Q: What stands out at this site on the target, a fibroblast growth factor from Clupeocephala?

A: A loop phenylalanine, whose ring meets the first helix of a 66-residue, two-helix minibinder. Every structure and change in binding here is computed, not measured.

Q: The target sequence is: RAARGPLGPTRGSQGRHVRSYSHLQGDIRMRKLFSFQKFFLRIDKNGQVNGTKSKDDPLSILEITSVDVGVVAIKGLNSNYYLAISKKGEVYGAREFGVDCSLKERIEENGYNTYASAMWKNKKRQMFVGLNVHGKPLRGKKTRRKNRATHFLPIVV

The starting binder is: QEEEEEEERLRRSKRILEMFAQFLASFEKRAKENEEDGDDDEDKKKMEKLFKLFSSRYKEEMRKLQ

Each candidate modifies the incumbent, the best design so far. How does the binder with Phe23Trp and Asp39Leu stack up?

A: Roughly level in predicted binding, so neither replacement stays. Trp23 keeps the first helix against target Phe97, Gly98 and Val99, reaches Met119 and hydrogen-bonds to Ser102. Leu39, in the binder's loop, gives up a salt bridge to target Lys87. Gain and loss may cancel.

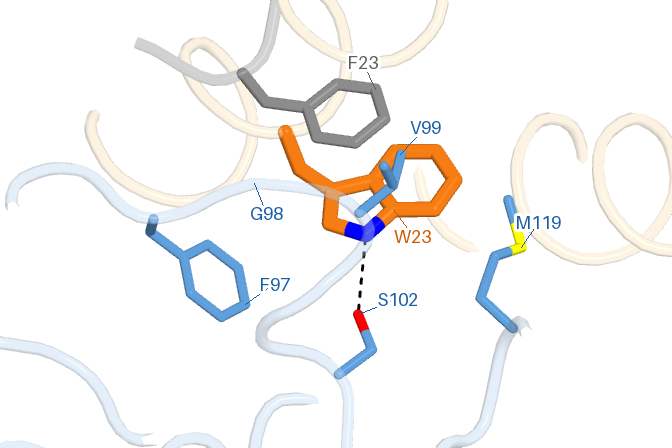
Phe23Trp near target Phe97, Val99 and Ser102, with the old side chain gray, the new orange and the target blue. Only one of the repeated predictions is pictured each time, with dashes for its possible hydrogen bonds; the text follows the consensus of the predictions, so the two can differ.

Q: Which direction does binding move with Glu8Asp and Arg30Glu?

A: Downward, by prediction, and the placement becomes uncertain. Binder Glu8 has no steady contact, while Arg30 lies against target Trp120. That makes the charge reversal the likelier culprit, though it isn't isolated.

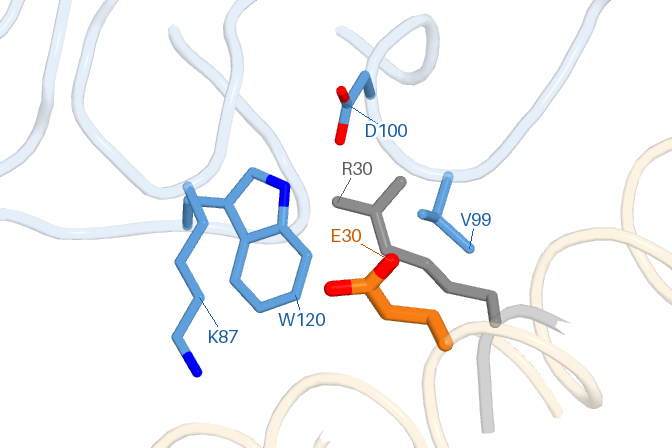
Arg30Glu near target Lys87, Asp100 and Trp120.

Q: What do Glu3Gly and Lys46Arg do to affinity?

A: They raise predicted affinity, and both enter the incumbent. Binder position 3 stays out of contact. On the second helix, Arg46 keeps lysine's hydrogen bond to the target's Met119 backbone and adds packing against Lys121, despite their like charges. Its broader tip may help, but the credit belongs to the pair.

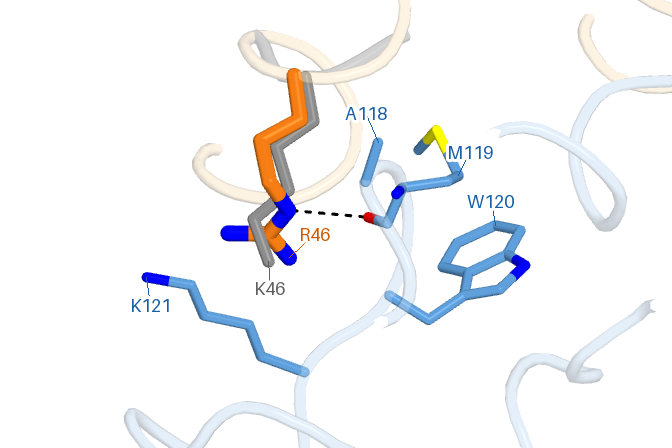
Lys46Arg near target Met119 and Lys121, with the old binder laid onto the new pose.

Q: What do Leu53Lys and Arg63Ile do to the strength of the complex?

A: Nothing notable in the prediction, so the incumbent stays. Lys53 gains a salt bridge to target Asp68 but loses leucine's contact with Val67, possibly an even trade. Binder position 63 has no steady contact either way.

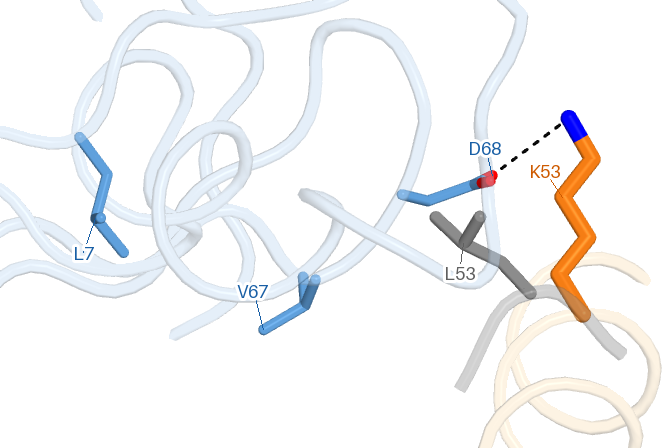
Leu53Lys near target Val67 and Asp68.

Q: Is Phe20Tyr likely to make the binder stickier?

A: Yes, it is predicted to be stickier, and it is kept. Phe20 rests against target Val67, whereas tyrosine's hydroxyl allows a hydrogen bond to that residue's backbone. The binder also shifts, bringing its Phe23 against target Met119, so the gain may extend beyond the new bond.

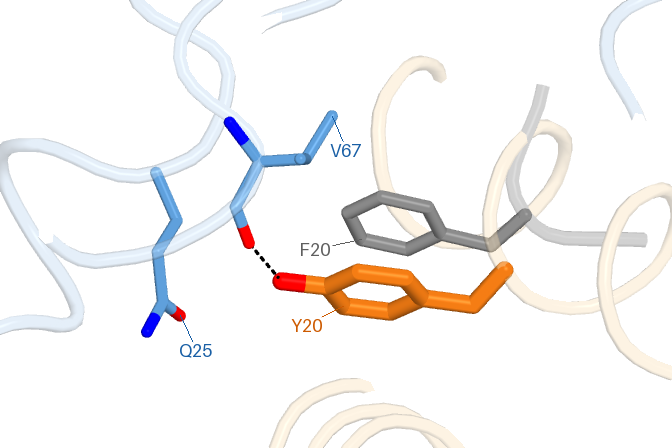
Phe20Tyr near target Gln25 and Val67.

Q: How does Arg57Lys compare with the incumbent?

A: About even in predicted binding, so arginine stays. Lysine preserves the second helix's salt bridge to target Asp68 and adds a hydrogen bond to Gln25. Either positive side chain seems to serve.

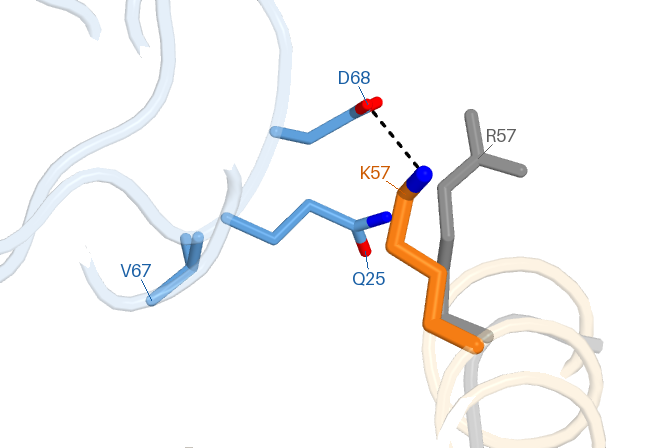
Arg57Lys near target Gln25 and Asp68.

Q: Which way does binding go with Met19Arg?

A: Sharply downward, as modelled. Met19 nestles against target Thr65, Tyr82 and Phe97. Arginine forms a salt bridge with Glu63 and hydrogen bonds with Thr65 and Tyr82, but approaches positive Lys75, and binder Tyr20 loses its backbone bond. The new polar contacts apparently cannot repay putting a charge in this largely nonpolar patch.

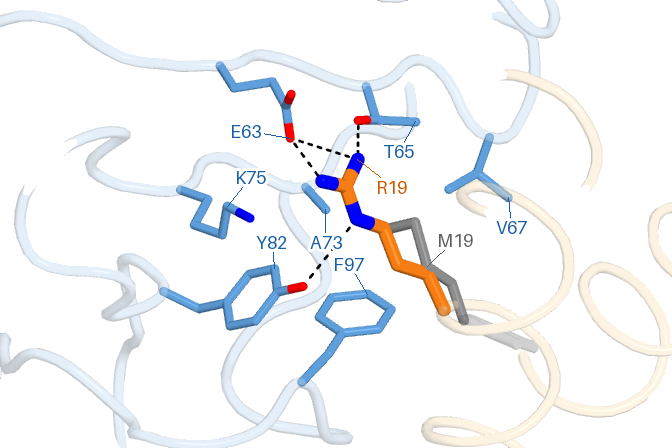
Met19Arg near target Glu63, Thr65, Lys75, Tyr82 and Phe97.

Q: What happens to affinity with Ile16Leu and Met19Pro?

A: Predicted affinity falls steeply, and no reliable placement emerges. In the incumbent, Ile16 touches target Gln25, Gly26 and Val67, beside Met19's patch. Proline lacks the backbone hydrogen a helix needs, so it plausibly distorts this stretch.

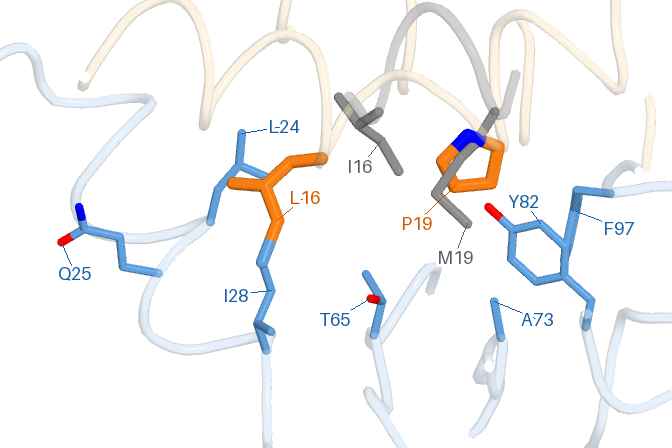
Ile16Leu and Met19Pro near target Gln25, Thr65, Tyr82 and Phe97.

Q: And the strength of the complex with Ile16Leu and Met19Ile?

A: Essentially unchanged in the prediction, so neither is kept. Leu16 retains isoleucine's partners, while Ile19 holds target Thr65 and Phe97 and swaps Tyr82 for Val67. Another nonpolar side chain seems acceptable at 19, and the comparison points to proline as the previous candidate's problem.

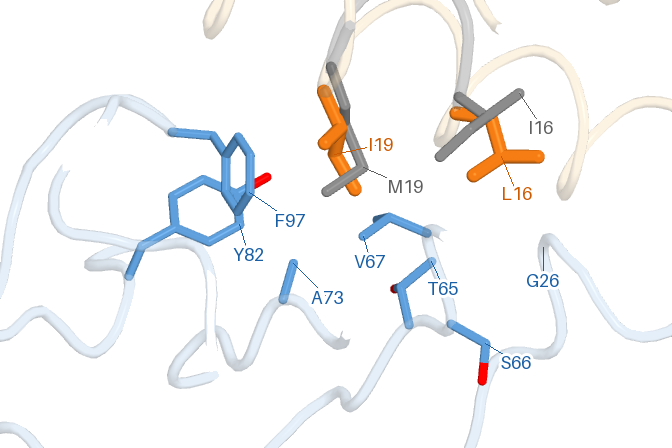
Met19Ile and Ile16Leu near target Gly26, Thr65, Val67 and Phe97.

Q: Are Met19Gln and Phe23Tyr likely to make it stickier?

A: No, it is predicted to be far less sticky, with its placement in doubt. Both original side chains meet target Phe97, and both replacements bring polar groups that may be costly to bury there. Their shares cannot be separated.

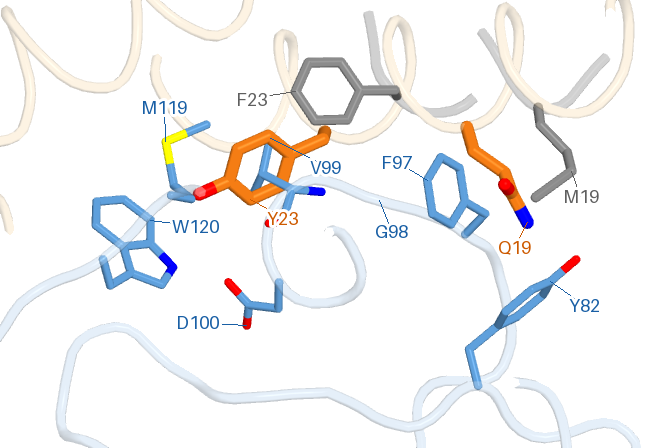
Phe23Tyr and Met19Gln near target Tyr82, Phe97 and Val99, with the variant laid onto the earlier pose.

Q: Where does Ile16Leu alone stand against the incumbent?

A: Roughly level in predicted binding, so isoleucine stays. Leucine still touches target Gln25 and Gly26 but leaves Val67. This position apparently tolerates either shape.

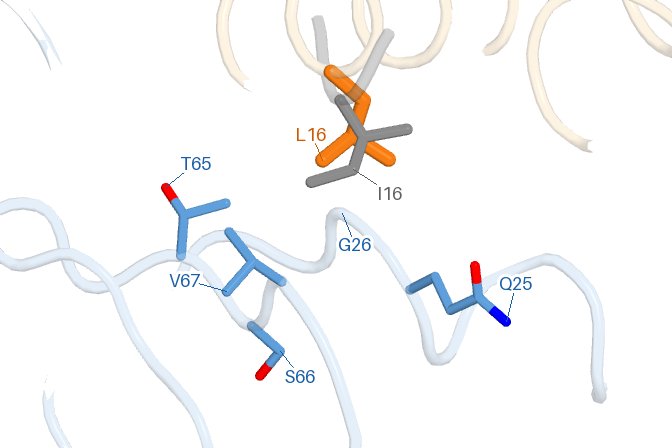
Ile16Leu near target Gln25, Gly26 and Val67.

Q: Where does binding move with Leu53Tyr and Arg57Glu?

A: Downward in the prediction. Tyr53 hydrogen-bonds to target Asp68 and reaches Pro6, but Glu57 forfeits the salt bridge to Asp68 and only grazes Gln25. Losing that charge pairing may matter, though other binder contacts slip too, including Phe54 against target Phe97.

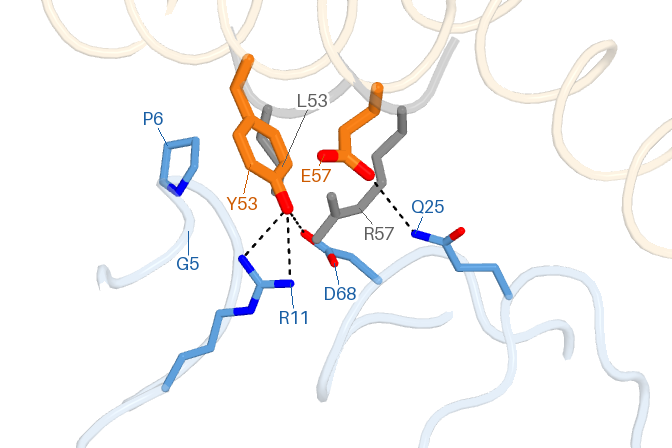
Leu53Tyr and Arg57Glu near target Pro6, Gln25 and Asp68.

Q: What do Arg46Lys and Arg57Glu do to affinity?

A: They greatly reduce predicted affinity. Lys46 loses the hydrogen bond and packing with target Met119. Glu57 hydrogen-bonds to Gln25 but sets a negative charge near Asp68. Both candidates carrying Glu57 fall behind, suggesting it is unwelcome, although it never appears alone.

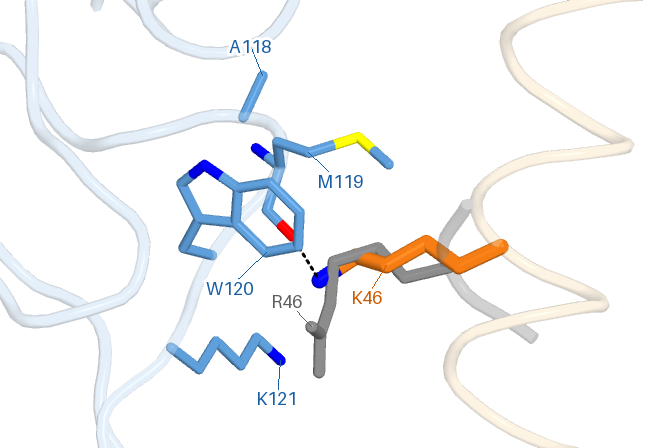
Arg46Lys near target Ala118, Met119 and Lys121.

Q: How do Phe27Ala and Met62Leu affect the strength of the complex?

A: They are predicted to strengthen it, and both join the incumbent. Phe27 lies against target Val99, which alanine scarcely reaches, and binder position 62 has no steady contact before or after. Binder Gln22 gains packing against target Phe97 while Phe54 loses it. The contacts don't explain the improvement.

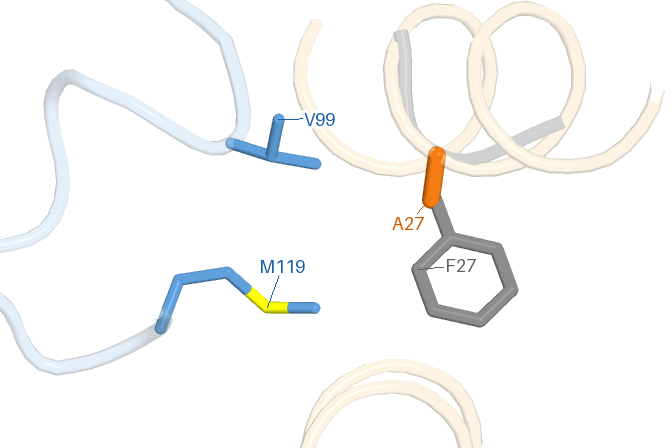
Phe27Ala near target Val99 and Met119.

Q: Is Leu50Ala likely to make the binder stickier?

A: No, predicted binding holds steady, and leucine stays. Leu50 covers target Ala118 and Met119, whereas alanine merely brushes Met119. That packing seems dispensable, or is offset as binder Phe54 meets target Val67.

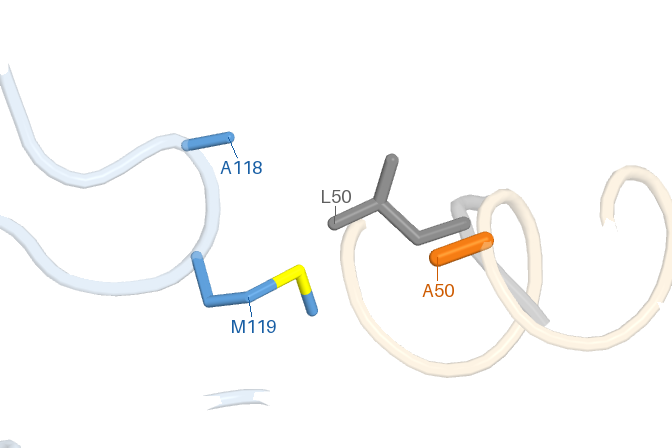
Leu50Ala near target Ala118 and Met119.

Q: How does Ser26Phe stack up?

A: Far behind the incumbent in predicted binding. Binder Ser26 sits against target Gly98 and hydrogen-bonds to the Val99 backbone. Phenylalanine touches both but loses that bond, and binder Arg12 loses its salt bridge to target Asp27. The ring probably crowds a close approach and displaces the helix.

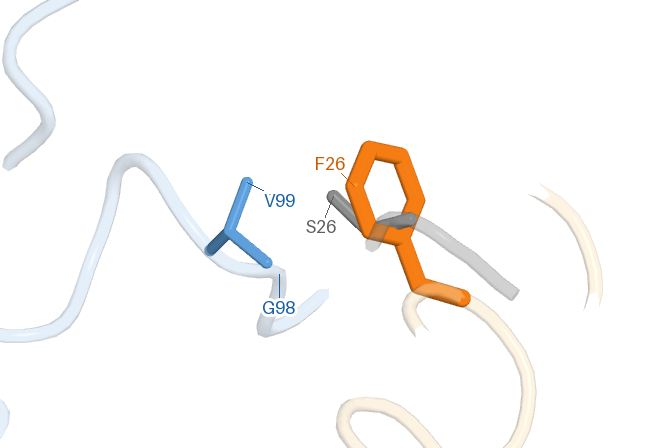
Ser26Phe near target Gly98 and Val99.

Q: Which design is best overall?

A: The one carrying Glu3Gly, Phe20Tyr, Phe27Ala, Lys46Arg and Met62Leu. It is predicted to bind far better than the start, with a confidently modelled interface.

Its sequence is: QEGEEEEERLRRSKRILEMYAQFLASAEKRAKENEEDGDDDEDKKRMEKLFKLFSSRYKEELRKLQ

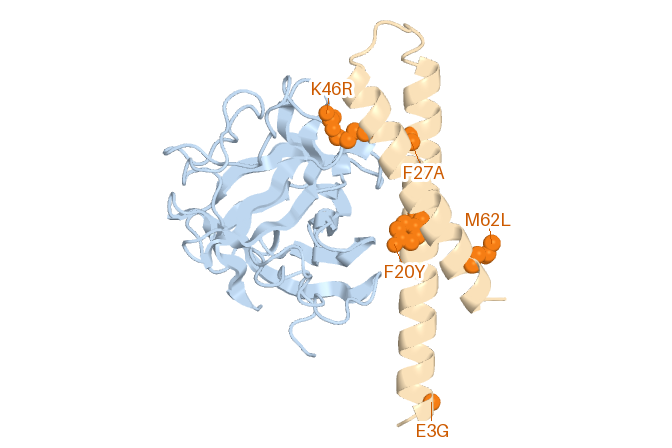
The final complex, with the target pale blue, the binder pale orange and side chains that differ from the start as orange spheres.

Q: What does this target want from a binder?

A: On the first helix, the predictions favor nonpolar side chains at 19 and 23 around target Phe97, isoleucine or leucine at 16, and tyrosine at 20 to bond with the target's Val67 backbone. They favor a small hydrogen-bonding serine at 26, and position 27 needs no ring.

Elsewhere, they support arginine at 46 against target Met119 and a positive charge at 57 facing Asp68. The best design also keeps binder Asp39 and Asp43 paired with target Lys87, and binder Arg30 against target Trp120.

They argue against arginine at binder position 19 and a bulky ring at 26. From paired replacements, they also caution against proline at 19, making 19 and 23 more polar together, and glutamate at 30 or 57.